Scientist: The target is the divalent-cation tolerance protein CutA from Candidatus Marinimicrobia: MDNNVFKVETTVDSLDVGEMIARITLSEKLCGCVQIIPDVTSYYHWNGKLTRSNEILVVFKTTTSRVSELMARIKEIHPYEIPEILAQEINLIDKGYHGWLDDVMKETPQ

The starting nanobody, numbered sequentially along its chain, is: QVQLVESGGGLVQAGGSLRLSCVVSGSTIDNNLMGWYRQAPGKQRELVAAIINSRVPYYVDSVKGRFTISKDNAKKTVYLQMNSLKPEDTADYFCNLRFRTRGSSRVWGQGTQVTVSS

In silico complex, binder last:
Amino acid sequence: MDNNVFKVETTVDSLDVGEMIARITLSEKLCGCVQIIPDVTSYYHWNGKLTRSNEILVVFKTTTSRVSELMARIKEIHPYEIPEILAQEINLIDKGYHGWLDDVMKETPQ
Amino acid sequence: QVQLVESGGGLVQAGGSLRLSCVVSGSTIDNNLMGWYRQAPGKQRELVAAIINSRVPYYVDSVKGRFTISKDNAKKTVYLQMNSLKPEDTADYFCNLRFRTRGSSRVWGQGTQVTVSS
């Protein structure tokens, strides 16, 4: 059975925290790649008020075998009480990239 | 008003040890994120170690195995035990508190100087 690819996303409010999450999850082999996108403008209601904030989007690439553990680990180390953590299965993926991702994630995490 | 006060810095020979303390007033530290940062002259302030929740510490590679972060929730104090100090660890060390709420803010201490002589 193929080990499909998932894209996982979360947001944080500072680059140092995003880098920390990326380094932890990569070192534990819970994902193979992390992209950090700064300067995201977020709008949402919080405590009954329309809120605007500047956030940082963190995007992880992982596999079916690791996605649940990755999401749980992100929640554990996340600075927010109720963090945005979303996962999306990728239906079509370049074969070379898929092979690379499988290779970098094949070691057992510590 | 939330205040953080660092102490325990000083001059130490390479290979030596120091223990930094950060006392927090005006807030609890139970489920808040606590961290230690450092800033060498002319450099940007960089993360050194963090306690992201009550039991999960993080360390940058340059200090892993040498530094240990811990906290005492009852004393509202965060510690940084620094062993096997190197001259490149010379910097001002700052404690940081981050409240775990969306759109959270950070509180910084005034810092404590660590100088490691060769």
């Amino acid at each position: 059975m193929d080990n499909n690819v998932f894209k996982v996303e979360t947001t944080v409010d500072s680059l140092d925290v995003g880098e920390m999450i990326a380094r932890i999850t990569l070192s534990e082999k819970l994902c193979g790649c992390v992209q950090i996108i700064p300067d995201v403008t977020s709008y949402y209601h919080w405590n009954g008020k329309l809120t605007r904030s500047n956030e940082i989007l963190v995007v992880f690439k992982t596999t079916t075998s690791r996605v649940s553990e990755l999401m749980a680990r992100i929640k554990e180390i996340h600075p927010y009480e109720i963090p945005e953590i979303l996962a999306q299965e990728i239906n079509l993926i370049d074969k070379g990239y898929h092979g690379w991702l499988d290779d970098v994630m094949k070691e057992t995490p510590q | 008003q939330v205040q953080l006060v660092e102490s325990g810095g000083g001059l130490v020979q390479a290979g030596g040890s120091l223990r930094l303390s950060c006392v927090v007033s005006g807030s609890t530290i139970d489920n808040n994120l606590m961290g230690w940062y450092r800033q060498a002259p002319g450099k940007q302030r960089e993360l050194v170690a963090a306690i992201i929740n009550s039991r999960v510490p993080y360390y940058v590679d340059s200090v892993k195995g040498r530094f240990t972060i811990s906290k005492d929730n009852a004393k509202k104090t965060v510690y940084l035990q620094m062993n096997s100090l190197k001259p490149e660890d010379t910097a001002d060390y700052f404690c940081n508190l981050r409240f775990r709420t969306r759109g959270s803010s950070r509180v910084w201490g005034q810092g404590t100087q660590v100088t490691v002589s060769s």

Colleague: All structures and binding outcomes here are predictions, with no measured affinities behind them.

Scientist: What does I52V/Y58F/R102Y do to the nanobody?

Colleague: Predicted binding is reduced. The changes shorten one CDR2 side chain, strip a hydroxyl from another and remove a positive charge from CDR3. Neither design docks convincingly, so contacts cannot explain the loss, and the start remains the incumbent.

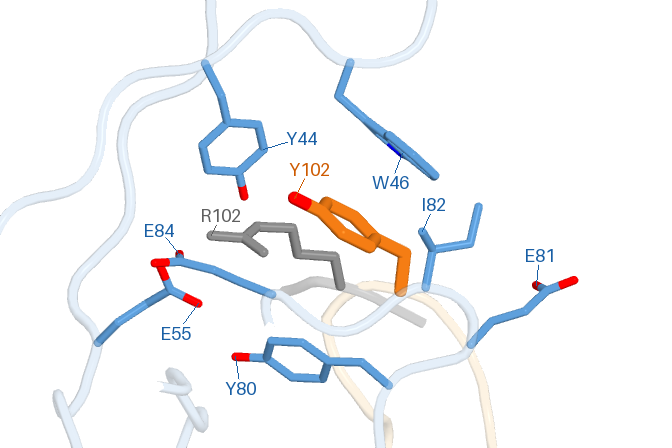
R102Y near target Y44, W46, E55 and Y80, with the old side chain gray, the new one orange and target residues blue. Throughout, dashed lines are the polar contacts of just the one model drawn; the discussion ignores those that don't recur across predictions.

Scientist: And I52M/Y58D/R102M, at the same positions?

Colleague: This mutant comes out behind in the prediction. It swaps an aromatic ring for an acid and again drops the arginine, but without a dependable pose the cause stays open.

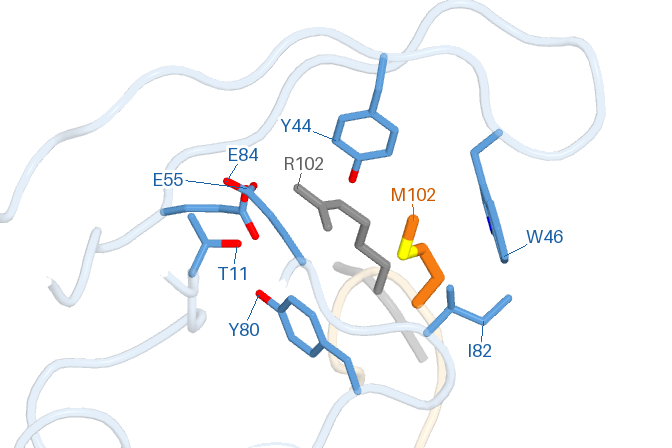
R102M near target Y44, E55, Y80 and E84.

Scientist: What about T101V in CDR3?

Colleague: Predicted binding is essentially unchanged. A methyl replaces a hydroxyl, the nanobody's placement stays uncertain, and the start is kept.

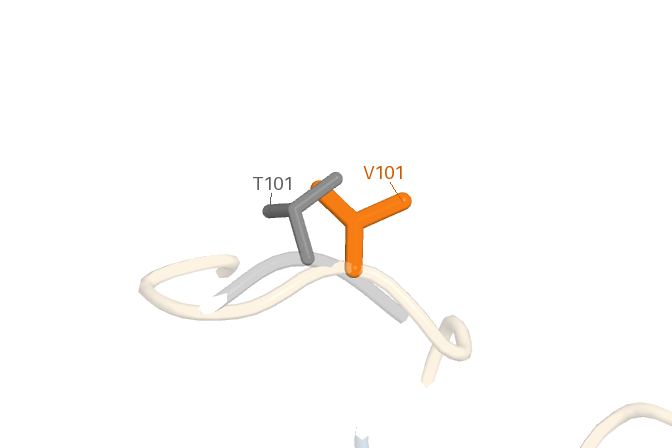
T101V, with no target residue close enough to show.

Scientist: How does R98P/F99S/R100P, also in CDR3, fare?

Colleague: Predicted binding is improved, making this the incumbent. A credible pose appears: binder P98 rests against target P79, S99 grazes P79 and Y80, and P100 forms a backbone-to-backbone hydrogen bond with E81. The prolines may stiffen the loop into a fitting shape, though no single change can take the credit.

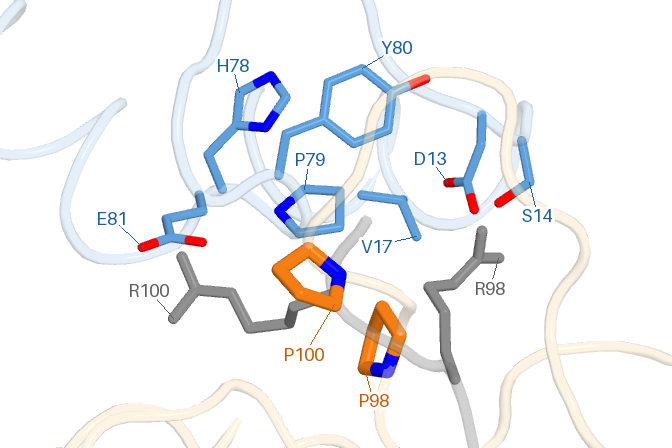
R98P and R100P near target V17, P79, Y80 and E81.

Scientist: What happens with L33V/P98R/P100D?

Colleague: The modelled interaction gets much weaker, and the pose becomes unreliable. In the incumbent, CDR1's L33 lies against target M20, while the prolines engage P79 and E81. Valine may not reach as far, the loop probably loosens, and aspartate could repel target E81.

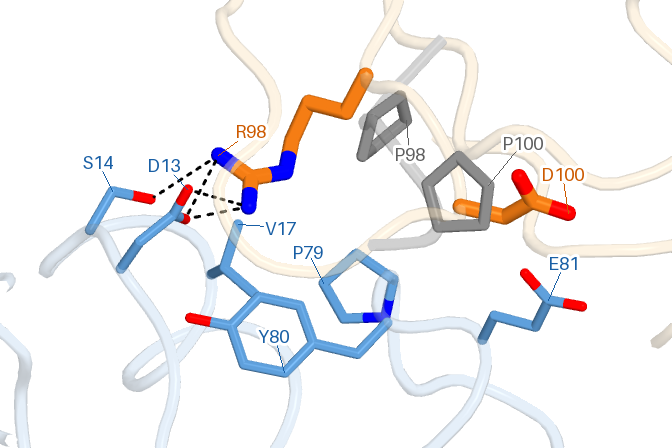
P98R and P100D near target D13, P79 and E81.

Scientist: And N53F/Y58F/R106Q?

Colleague: Predicted affinity is far lower, with no clear docking left. Binder N53 only brushes target E76 in the incumbent, but Y58 covers M20, R23 and I24 on a target helix, and R106 forms a salt bridge with target D13. The added ring, lost hydroxyl and lost charge cannot be separated here.

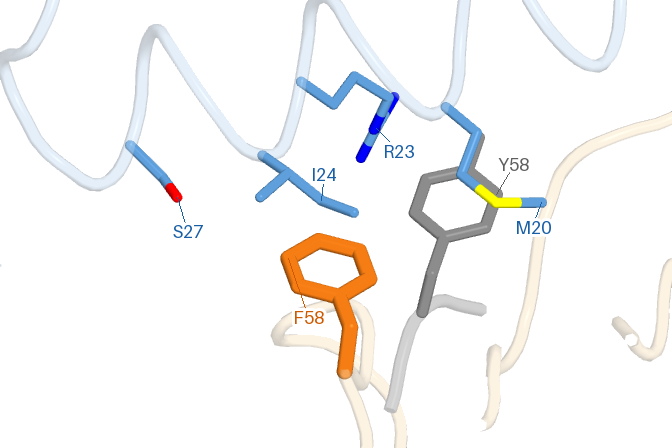
Y58F near target M20, R23 and I24.

Scientist: What does N53R/S105G/R106Q give?

Colleague: It comes out ahead in the prediction and becomes the incumbent. Binder R53 hydrogen-bonds to the backbone of target H78 and Y80. Position 105, previously without steady contact, now bonds through its backbone to target D13, and Q106 trades the salt bridge for hydrogen bonds to S14 and D16. Binder A50, I52 and P98 gain packing, while L47 leaves target D16 and R55 leaves R73 and E76. Since R106Q is compatible with a gain, it seems unlikely to explain the previous loss alone.

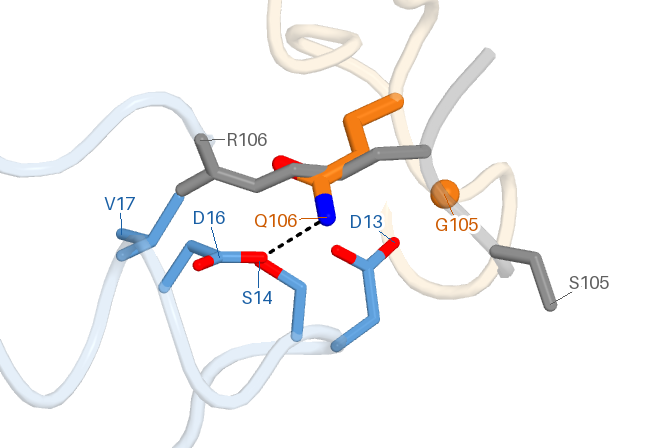
R106Q and S105G near target D13, S14 and D16, with the old binder laid onto the new pose.

Scientist: How about R53H/P100W/Q106L?

Colleague: That is expected to hurt badly, and no trustworthy pose survives. All three replaced residues make hydrogen bonds in the incumbent. Histidine may be too short for the target backbone, leucine's side chain cannot bond to target S14 or D16, and tryptophan may distort the loop beside target E81.

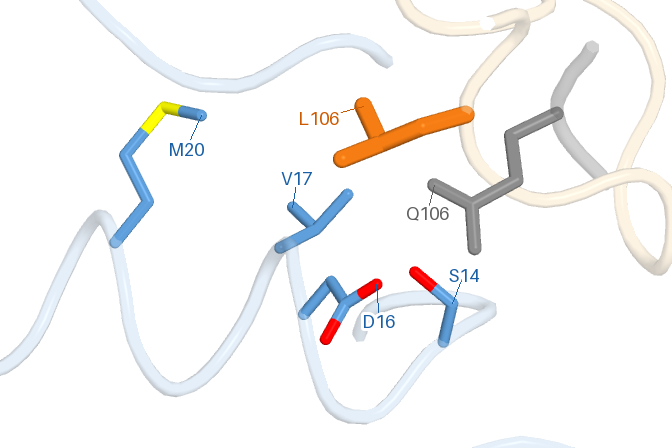
Q106L near target S14, D16 and V17.

Scientist: What does I52W do in CDR2?

Colleague: Predicted binding stays about level, so isoleucine is kept. The larger ring holds on to target I77 and exchanges E76 for M20 and I24. CDR3 gains contacts, including a salt bridge from R102 to target E84, while binder A50 loses M20. The site apparently tolerates bulk without rewarding it.

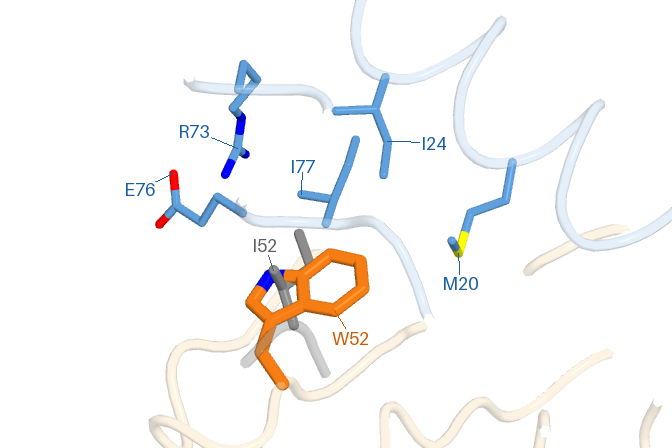
I52W near target M20, I24, E76 and I77.

Scientist: And R53Y/P100W/T101L?

Colleague: Predicted binding is sharply reduced, and the docking is again uncertain. The mutant replaces two hydrogen-bonding residues, R53 and P100, along with T101, which only skims target D13 and Y80. Both mutants carrying P100W lose their pose, but both also replace R53.

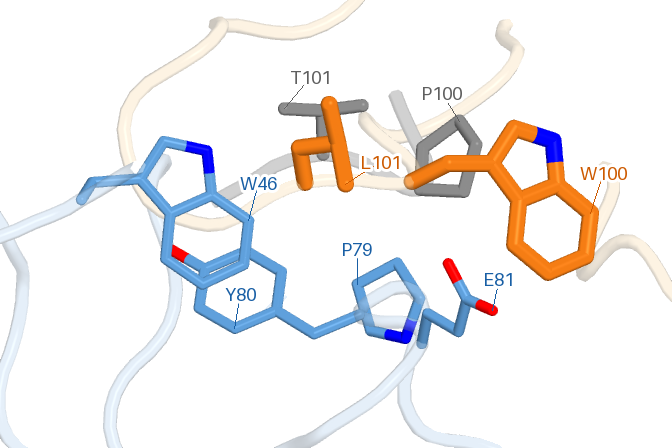
P100W and T101L near target W46, P79, Y80 and E81.

Scientist: What about R53Y alone?

Colleague: Predicted affinity is lower, so arginine stays. Tyrosine loses the bonds to the backbone of target H78 and Y80 and finds no lasting replacement. Binder I52 leaves target E76, while R55 pairs with E76 but also sits near the like-charged R73. Arginine's long reach and hydrogen-bond donors probably suit that backbone. The milder loss suggests that the CDR3 changes add to the previous mutant's damage.

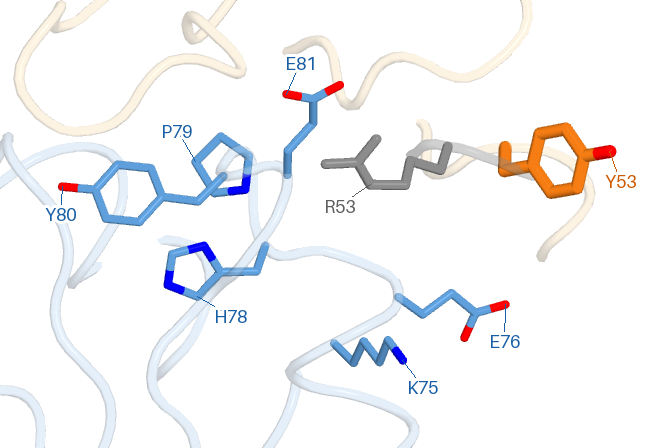
R53Y near target E76, H78 and Y80.

Scientist: How does V56I in CDR2 compare?

Colleague: The modelled interaction gets stronger, giving a new incumbent. Valine has no steady contact, whereas isoleucine just reaches target R73 and E76. Binder L47 packs against target D16, Y58 against M20, and R102 forms a salt bridge with E84, although A50, P98 and G103 lose contacts. The gain may come from this resettling more than from the light new touch.

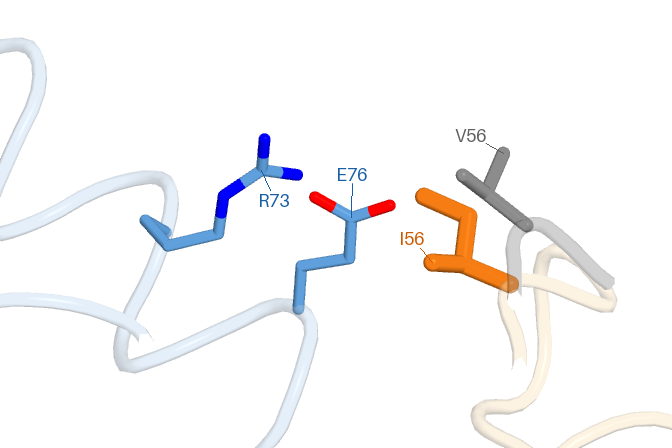
V56I near target R73 and E76.

Scientist: What happens with A50R/R102N/G103T?

Colleague: It falls far behind in the prediction, without a reliable pose. The incumbent's R102 lies against target Y44, E55 and Y80 and forms salt bridges with E55 and E84, which short, neutral asparagine cannot reproduce. Binder A50 and G103 sit lightly against target M20 and Y44/Y80 respectively, so larger residues there may also crowd the interface.

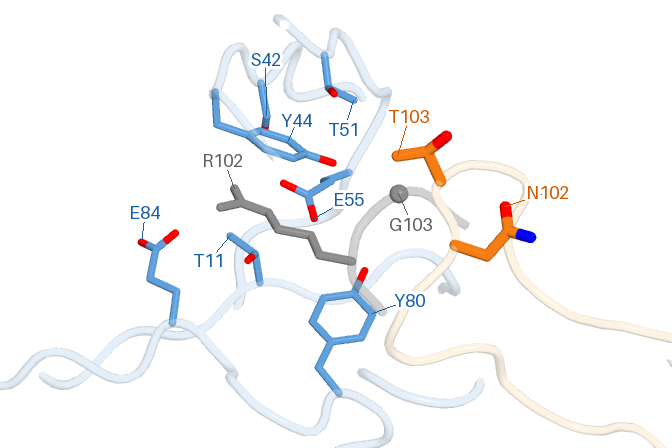
R102N and G103T near target Y44, E55, Y80 and E84, with the mutant laid onto the incumbent's pose.

Scientist: And N32R/R55Y/P57T, across CDR1 and CDR2?

Colleague: These changes are expected to help, and the mutant takes over as incumbent. None of the three positions holds a steady target contact before or after. Binder I52 gains target M20 and I56 gains I77, while L33 loses V17. An indirect effect on loop shape is plausible, but the contacts do not settle it.

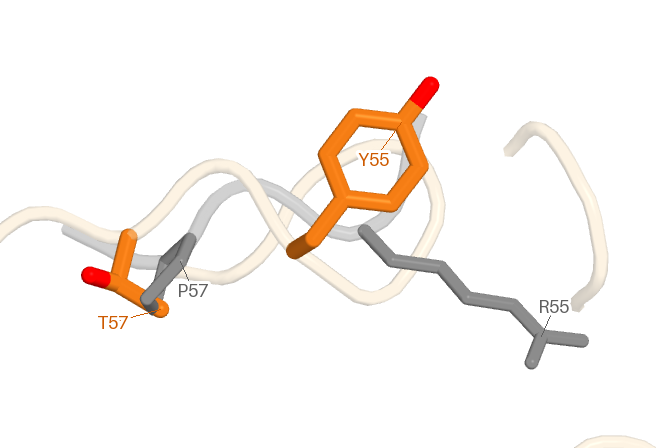
R55Y and P57T, with no target residue close enough to show.

Scientist: What does I56F do?

Colleague: Predicted binding is reduced, so isoleucine remains. Phenylalanine keeps target I77 and reaches I24 and R73, but gives up E76. With valine also behind isoleucine, this spot seems to prefer a medium-sized aliphatic side chain.

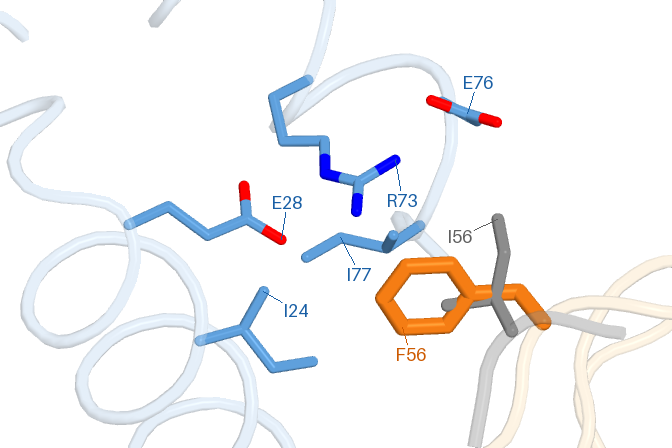
I56F near target I24, R73, E76 and I77.

Scientist: And R102P in CDR3?

Colleague: The modelled interaction gets weaker, and the incumbent stands. Proline still packs against target Y44, E55 and Y80 and adds a backbone hydrogen bond to Y44, while binder Y58 gains one to target R23. Both salt bridges disappear, however, suggesting that charge matters beside E55 and E84.

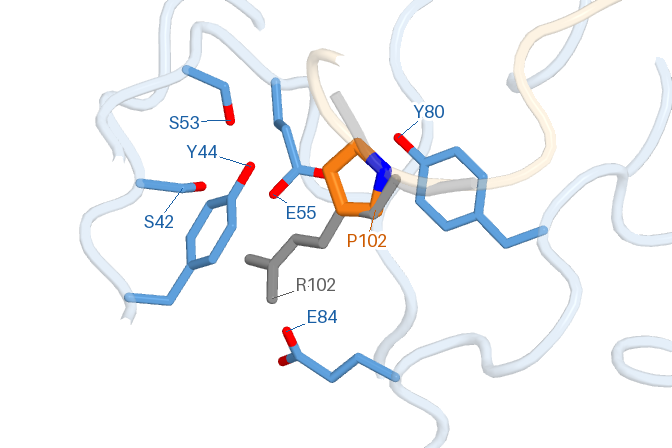
R102P near target Y44, E55, Y80 and E84.

Scientist: Which design is best overall?

Colleague: The one combining R98P/F99S/R100P, N53R/S105G/R106Q, V56I and N32R/R55Y/P57T. It is far ahead of the start in predicted binding, with a confidently modelled interface.

Its sequence is: QVQLVESGGGLVQAGGSLRLSCVVSGSTIDNRLMGWYRQAPGKQRELVAAIIRSYITYYVDSVKGRFTISKDNAKKTVYLQMNSLKPEDTADYFCNLPSPTRGSGQVWGQGTQVTVSS

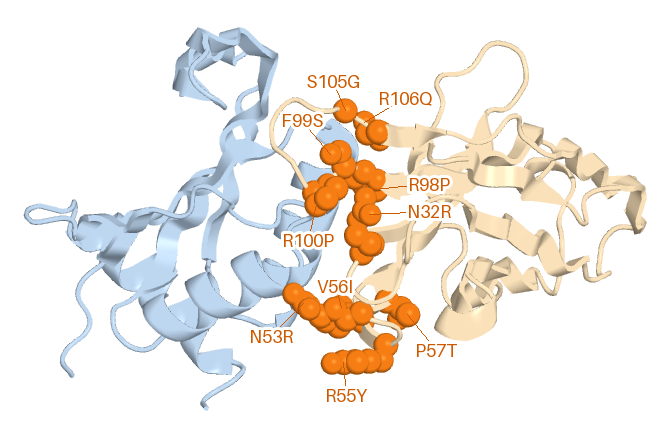
The whole final complex, with the target pale blue, the binder pale orange and side chains that differ from the start as orange spheres.

Scientist: So what does this target want from a binder?

Colleague: The predictions favor hydrophobic and aromatic cover on its helices. Binder L33, I52 and Y58 share target M20, Y58 extends to R23 and I24, and I52 and I56 meet I77. Framework Y37 and L47 rest on target D16.

In CDR3, they favor prolines at 98 and 100, against target P79 and E81, although these are only tested alongside other changes. Binder T101 lies against target W46, and position 102 suits a long, positive side chain that packs on target Y44 and Y80 while pairing with E55 and E84. Arginine also beats tyrosine at binder position 53, though its backbone bonds are not among the final design's main contacts.

The predictions argue against removing the charge at 102, putting an aromatic ring at 53 or 56, and, less certainly, replacing the prolines or enlarging A50 and G103. Extra bulk at 52 brings no predicted gain.